Mutating a minibinder against a DUF488 domain-containing protein

The target was a DUF488 domain-containing protein from Ktedonobacterales, possibly one domain of it: MSGRVYLLGYAAPGAAGQLEQWMADTSVVLVDIRLAARSRWMREWNKGWLVKRWGDRYVHESRLGNVNYQDRRQPIAICDLPGGLAVVTDLLSQDRSVVLLCACADESLCHRRVVAEALASLET

The starting design was a 63-residue helical minibinder: DLLAFFMSLTPEQIFQFMQFLYKNGIVSSEFQQEIVLMGEEEDEESDEEMARRFAAALERDLQ

Structure prediction before any mutation:
Amino acid sequence: MSGRVYLLGYAAPGAAGQLEQWMADTSVVLVDIRLAARSRWMREWNKGWLVKRWGDRYVHESRLGNVNYQDRRQPIAICDLPGGLAVVTDLLSQDRSVVLLCACADESLCHRRVVAEALASLET
Amino acid sequence: DLLAFFMSLTPEQIFQFMQFLYKNGIVSSEFQQEIVLMGEEEDEESDEEMARRFAAALERDLQ
Repeated sequence: MSGRVYLLGYAAPGAAGQLEQWMADTSVVLVDIRLAARSRWMREWNKGWLVKRWGDRYVHESRLGNVNYQDRRQPIAICDLPGGLAVVTDLLSQDRSVVLLCACADESLCHRRVVAEALASLET
Repeated sequence: DLLAFFMSLTPEQIFQFMQFLYKNGIVSSEFQQEIVLMGEEEDEESDEEMARRFAAALERDLQ
């Protein structure tokens, strides 16, 4: 696995520009790890728009979503971490890089950090 | 009245105001997360209910 893992929250300042910079490398895949791939606030981050923009370089992997995203007092709980990680590791094994997409700006509060740590622990 | 003010705004304006508060360090990352994730919910809340939830979250964060 030689690909890189990038983390992106679409509410972060400059998120759209950063995504375009990473996706300029055609080997990069946008992996949407939201349980629900939509935003009522920012419609350009809806699944339909992202599919239209990126085609097969966009993957919605809801198994990597946080089932508790509606109640921040609940712990982060990934829907199916092993199943979702298999998709990402397969991409990395194909020498592709991934952008893990979720919502909030601060990654320390977001489940993307949990997913990234899990991916890092798989390297030997 | 804070609620009355937010009820006069569109959802886009409320979100832009939230992002302004966040960028200027006025509200926490936890507040930003709560508001951003509200937009991912399936419910088709009225603009009024979204404004009410925004105002309540803001009051909690500023305490």

All structures and effects on binding described here came from prediction, not from laboratory measurement.

The binder sat on a site made mostly of loops. Its P11, F15, I35, M38 and M50, from helices 2, 3 and 4, gathered around target W41. Helix 3 ran past target D106, L109 and R72, placed V36 against target Y10, A11 and A103, and ended beside target R38 and R40. An acidic loop followed, and binder D47 formed a salt bridge with target R40. Each mutant was made from the best design so far, called the parent.

1. In Q32→V/V36→I/E45→H, binder Q32 had hydrogen-bonded to the backbone of target A11 and A105, V36 had contacted target Y10, A11 and A103, and E45's backbone had bonded to target R40. The mutant was predicted to improve binding and became the parent. V32 only grazed the two alanines, I36 rested on target A11 and A103, and H45 kept the backbone bond. Nonpolar side chains may suit this alanine-rich patch, though no mutation was tested alone.

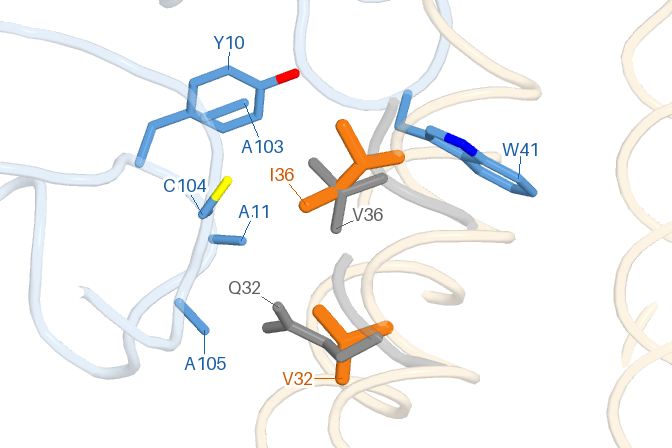
Binder V36→I and Q32→V near target Y10, A11, A103 and A105, with old side chains gray, new ones orange and target residues blue. The close-ups each come from a single predicted structure, whose polar contacts are dashed; the text follows the consensus of the predictions, so the two can differ.

2. V32→R/E41→R replaced binder residues in light contact with target A11 and A105, and with target R38, respectively. Predicted affinity decreased sharply, and the parent stayed. No reliable pose emerged. Arginine may be too large for the space by the alanines, but either mutation could have been responsible.

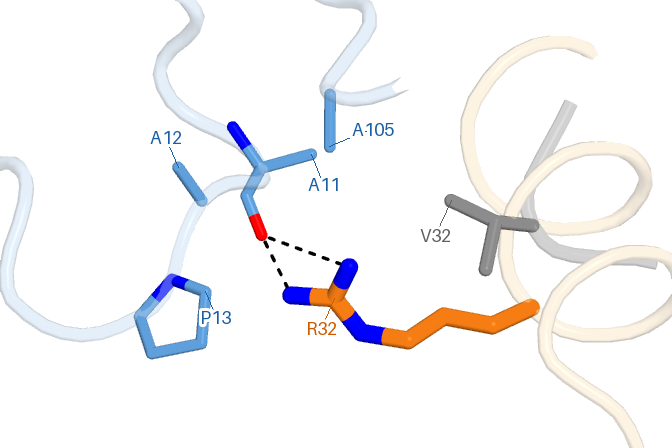
Binder V32→R beside target A11, A12, P13 and A105.

3. Before E12→R/F15→Y/F54→V, binder E12 had touched target W41 and M42, close to the like charge of target E44. F15 had lain against target Y10, A11, W41 and M42, and F54 against W41. The mutant was predicted to impair binding greatly and was dropped. R12 gained a salt bridge to target E44, but Y15 lost target Y10 and A11. The added hydroxyl, or the smaller V54, may have upset the hydrophobic packing.

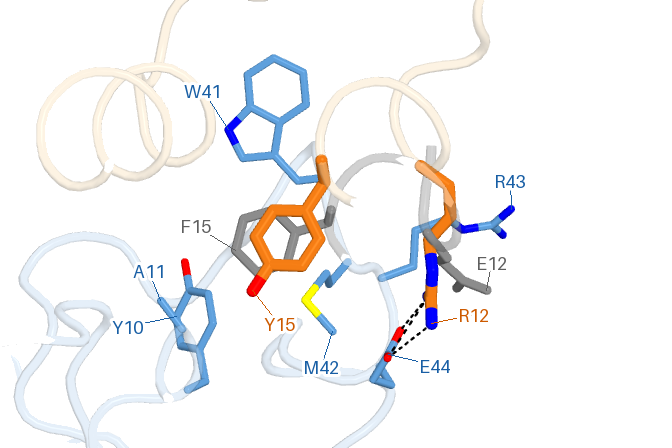
Binder F15→Y and E12→R with target Y10, A11, W41, M42 and E44.

4. K23→E/E34→D changed a binder lysine resting on target P13 and a glutamate that only brushed target R72. Predicted affinity increased, and both mutations were carried forward. E23 still touched the proline, while D34 formed a salt bridge with R72. The shorter acid may have positioned its charge better, although E23 could also have contributed.

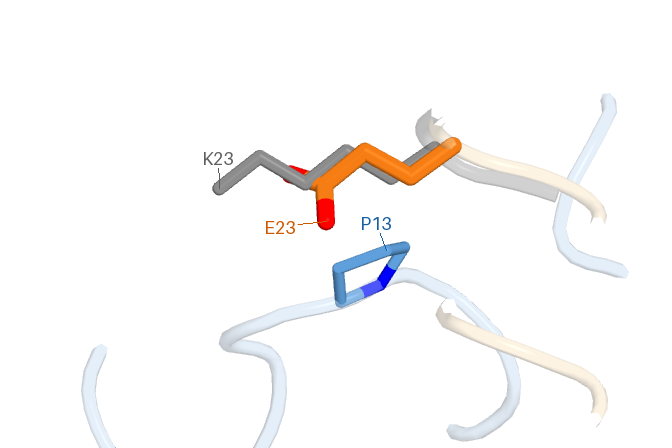
Binder K23→E next to target P13.

5. I14→K/E23→D/I36→M altered the binder's contacts with target W41, with P13, and with A11 and A103, respectively. A large decrease in predicted affinity ruled this mutant out. K14 and D23 kept their partners, and M36 reached further, to target Y10 and W41, while binder F54 lost W41. Putting a charge in the hydrophobic cluster probably cost something, and methionine may have crowded it.

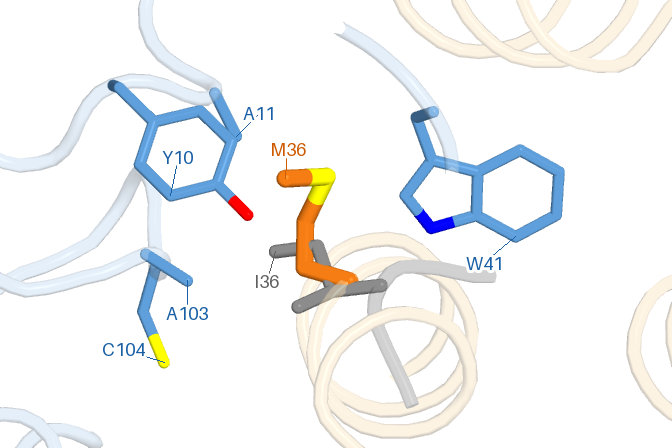
Binder I36→M among target Y10, A11, W41, A103 and C104.

6. D43→G/S46→T lay in the binder's loop, where D43 had no lasting target contact and S46 skimmed target R40. The pair was predicted to impair binding and was not kept. G43's backbone bonded to R40, but binder D47 and M50 both lost that arginine. The loop seems to have rearranged at the expense of helix 4's hold.

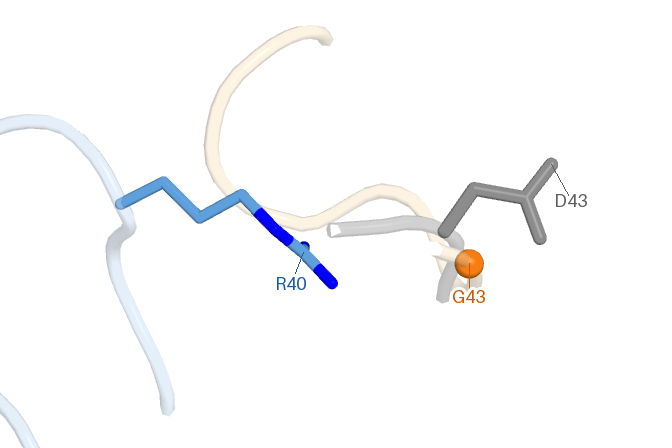
Binder D43→G near target R40.

7. In D34→N/I35→L, binder D34 had supplied the salt bridge to target R72, and I35 had met target W41 through both packing and a backbone hydrogen bond. Predicted affinity decreased steeply, so the parent stood. Neutral N34 made no stable contact, whereas L35 retained both interactions. The lost charge pair is the more visible explanation, though leucine's different branching may also have mattered.

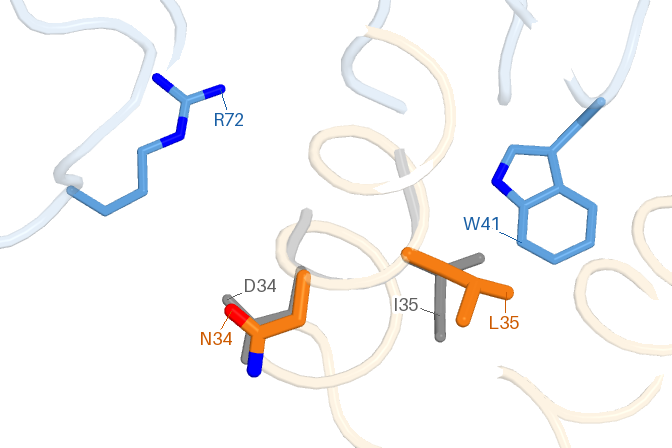
Binder I35→L and D34→N with target W41 and R72.

8. E30→Q/M38→N/E40→D replaced binder E30, which lay against target R72, M38, which lay against target W41, and E40, which loosely touched target Y10, A36, R38, Y69 and A103. The mutant was predicted to impair binding severely and was discarded. Q30 left R72, N38 left W41, and binder G39 lost its backbone bond to target R40. A small polar residue was probably a poor substitute for methionine against the tryptophan.

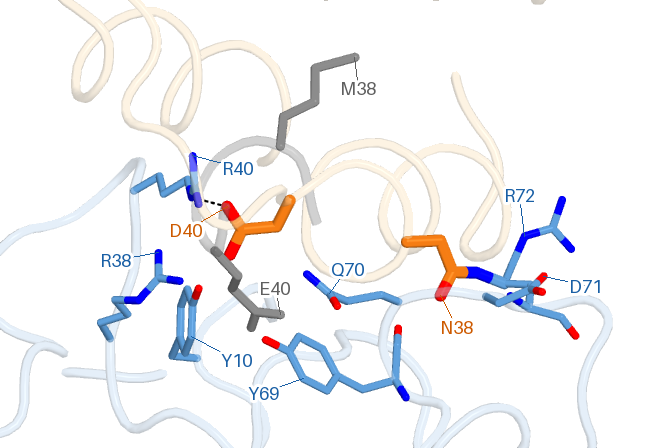
Binder E40→D and M38→N near target R38, R40, Y69, Q70 and D71.

9. Before L37→Y/E40→D/S46→N, binder L37 had leaned on target Y69 and Q70, while E40 and S46 had made only glancing contacts. Predicted affinity decreased greatly, and nothing was retained. Y37 touched target Y69 and A103, and D40 formed a salt bridge with target R40, but binder E41 and H45 lost their backbone bonds to the target. The bulkier ring or shorter acid may have displaced the end of helix 3.

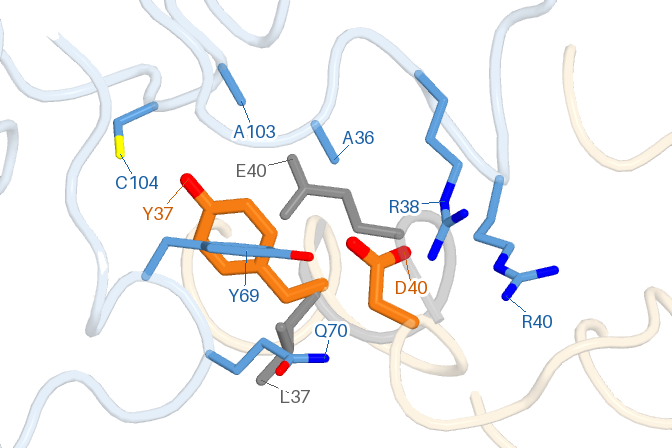
Binder E40→D and L37→Y near target R38, R40, Y69, Q70 and A103.

10. S29→D/E40→D/F54→M removed the binder serine that hydrogen-bonded to target D106, shortened the loosely held E40, and replaced a ring touching target W41. This was predicted to impair binding heavily, leaving the parent in place. No dependable pose was found. Repulsion between binder D29 and target D106 is a plausible cause, but it was not isolated.

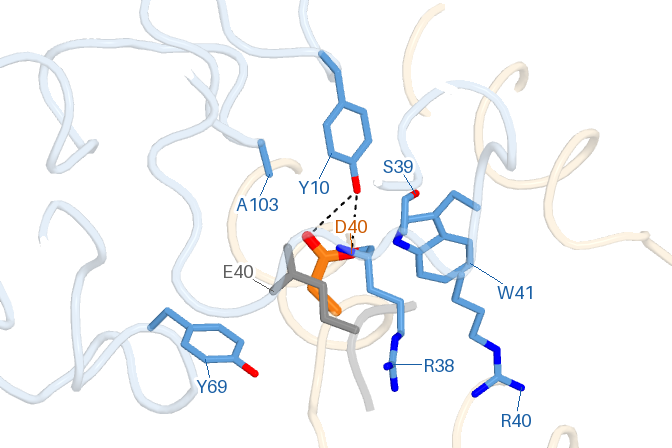
Binder E40→D with target Y10, R38, R40 and Y69.

11. In Q13→E/I14→L/G39→D, binder Q13 had no persistent contact, I14 had touched target W41, and G39 had bonded backbone to backbone with target R40. The mutant was set aside after a large decrease in predicted affinity. L14 kept W41 and D39 gained contacts with target Y10, R38 and S39, yet binder H45 and D47 lost R40. A side chain at position 39 may have forced the neighboring loops to shift.

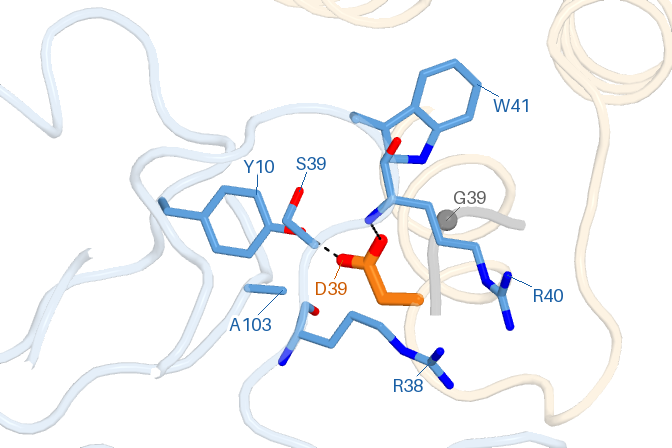
Binder G39→D among target Y10, R38, S39 and R40.

12. E12→K/D43→G/D61→Y changed the binder glutamate near target E44 and two aspartates without stable target contacts. Predicted affinity increased, making this the new parent. K12 kept the contacts with target W41 and M42 and formed a salt bridge with E44, while G43 and Y61 stayed unengaged. Relief of charge repulsion is a likely reason. Mutant 3 had removed the same repulsion, so its other mutations may have masked a benefit.

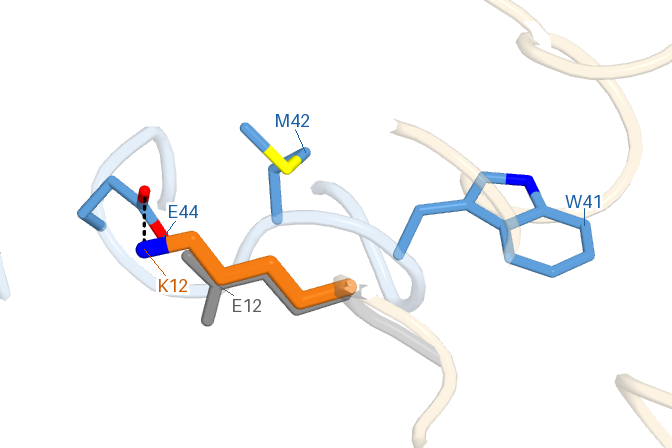
Binder E12→K beside target W41, M42 and E44.

13. Before E30→P/Q33→E/E40→D, binder E30 had contacted target R72 and L109. Q33 had touched those two and target C104, also bonding to L109's backbone, and E40 had met target R38 and Y69. The mutant was predicted to impair binding and was rejected. P30 made only faint contact, E33 lost L109, and D40 lost Y69. Glutamate lacks glutamine's hydrogen-bond donor and proline can strain a helix, so several causes are possible.

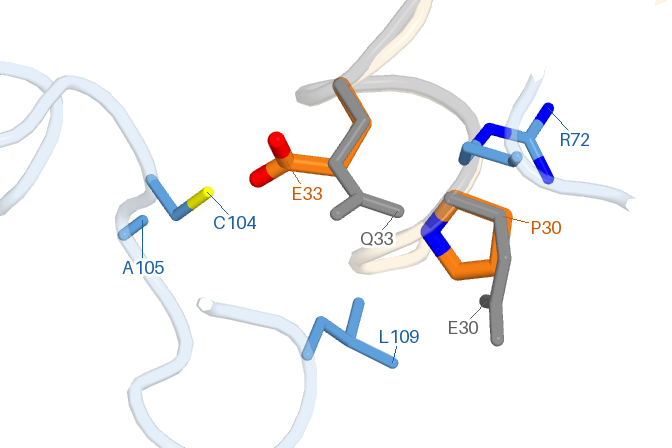
Binder Q33→E and E30→P with target R72, C104 and L109.

14. K12→T/E41→Q replaced the binder lysine paired with target E44 and a glutamate grazing target R38. Predicted affinity was essentially unchanged, and the parent was kept. T12 lost the salt bridge but added a hydrogen bond to target W41's backbone, while Q41 remained peripheral. Avoiding a negative charge at position 12 may matter more than supplying a positive one.

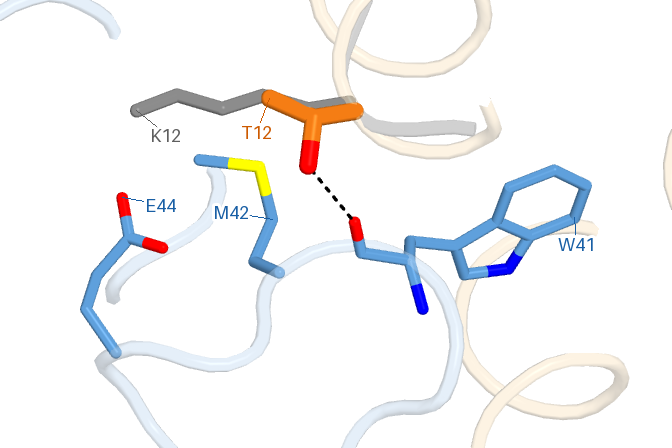
Binder K12→T beside target W41, M42 and E44.

15. E41→R/E42→N changed two binder loop residues that scarcely reached target R38. The pair was predicted to leave binding about the same and was not adopted. R41 hydrogen-bonded to target Q70, and N42 brushed target R40. Such exposed bonds may gain little over bonds to water. The tolerance of E41→R here also points to V32→R as the likelier problem in mutant 2.

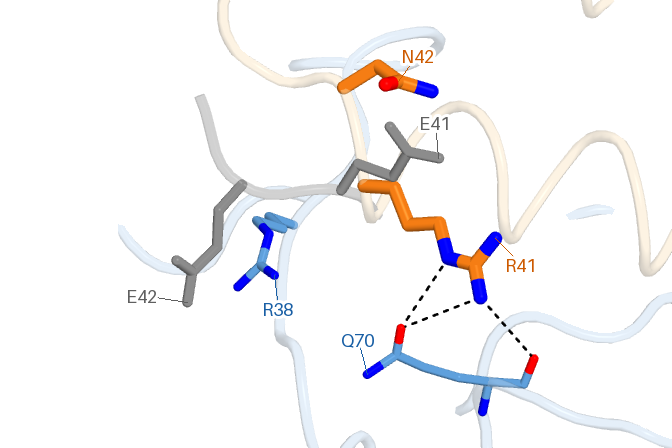
Binder E41→R and E42→N near target R38 and Q70.

16. In P11→K/E30→Q/I36→K, binder P11 had rested on target W41, E30 on target R72 and L109, and I36 on target A11 and A103. Predicted affinity decreased drastically, so the parent remained. The mutant could not be placed with confidence. Both lysines replaced nonpolar contacts, and burying a charge by the alanines would probably be especially costly.

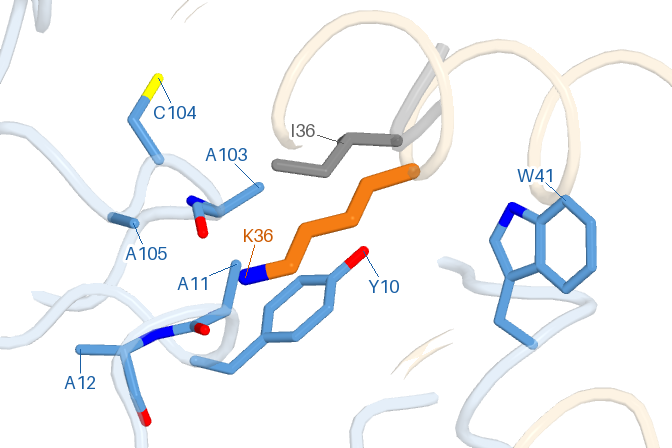
Binder I36→K, laid onto the parent's pose, among target Y10, A11, W41 and A103.

17. E30→K/Q33→V/D47→E altered the two binder residues facing target R72 and L109, plus the aspartate paired with target R40. It was predicted to impair binding substantially and was not kept. K30 made little contact, V33 lost target C104 and the bond to L109's backbone, and E47 lost the salt bridge. Binder H45 and M50 also left R40. Like charges near R72 and a weakened hold on R40 may both have contributed.

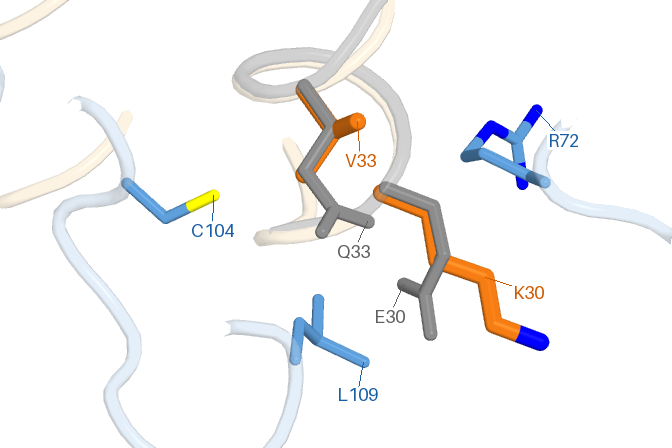
Binder Q33→V and E30→K with target R72, C104 and L109.

The best design overall was mutant 12, carrying E12→K/K23→E/Q32→V/E34→D/V36→I/D43→G/E45→H/D61→Y. Its interface was modelled confidently, and its predicted affinity was far above that of the starting design.

Its sequence was: DLLAFFMSLTPKQIFQFMQFLYENGIVSSEFVQDIILMGEEEGEHSDEEMARRFAAALERYLQ

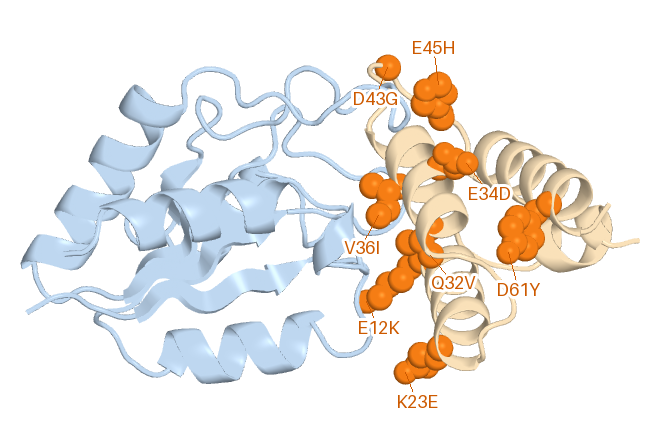
The final complex, with the target pale blue, the binder pale orange and side chains that differ from the start as orange spheres.

Because mutations came in groups, the preferences of single positions remain inferences. The predictions favored a nonpolar cradle for target W41, built from binder P11, I14, F15, I35, M38 and M50, with compact hydrophobic residues at 32 and 36 facing the target's alanines. They also favored matched charges: binder D34 and E30 near target R72, binder D47 against target R40, and lysine or threonine at binder position 12 near target E44. Binder S29 and Q33 supplied hydrogen bonds to target D106 and L109, L37 covered target Y69, and G39 allowed a close backbone approach to target R40. Binder positions 41 and 42 appeared tolerant.

The predictions disfavored mutants that put charged or polar groups in the hydrophobic patches, added bulk at binder positions 32, 37 or 39, placed an acid opposite target D106, or shortened binder E40. Above all, they favored preserving the packing on target W41 and the hold on target R40 and R72 over adding new contacts around them.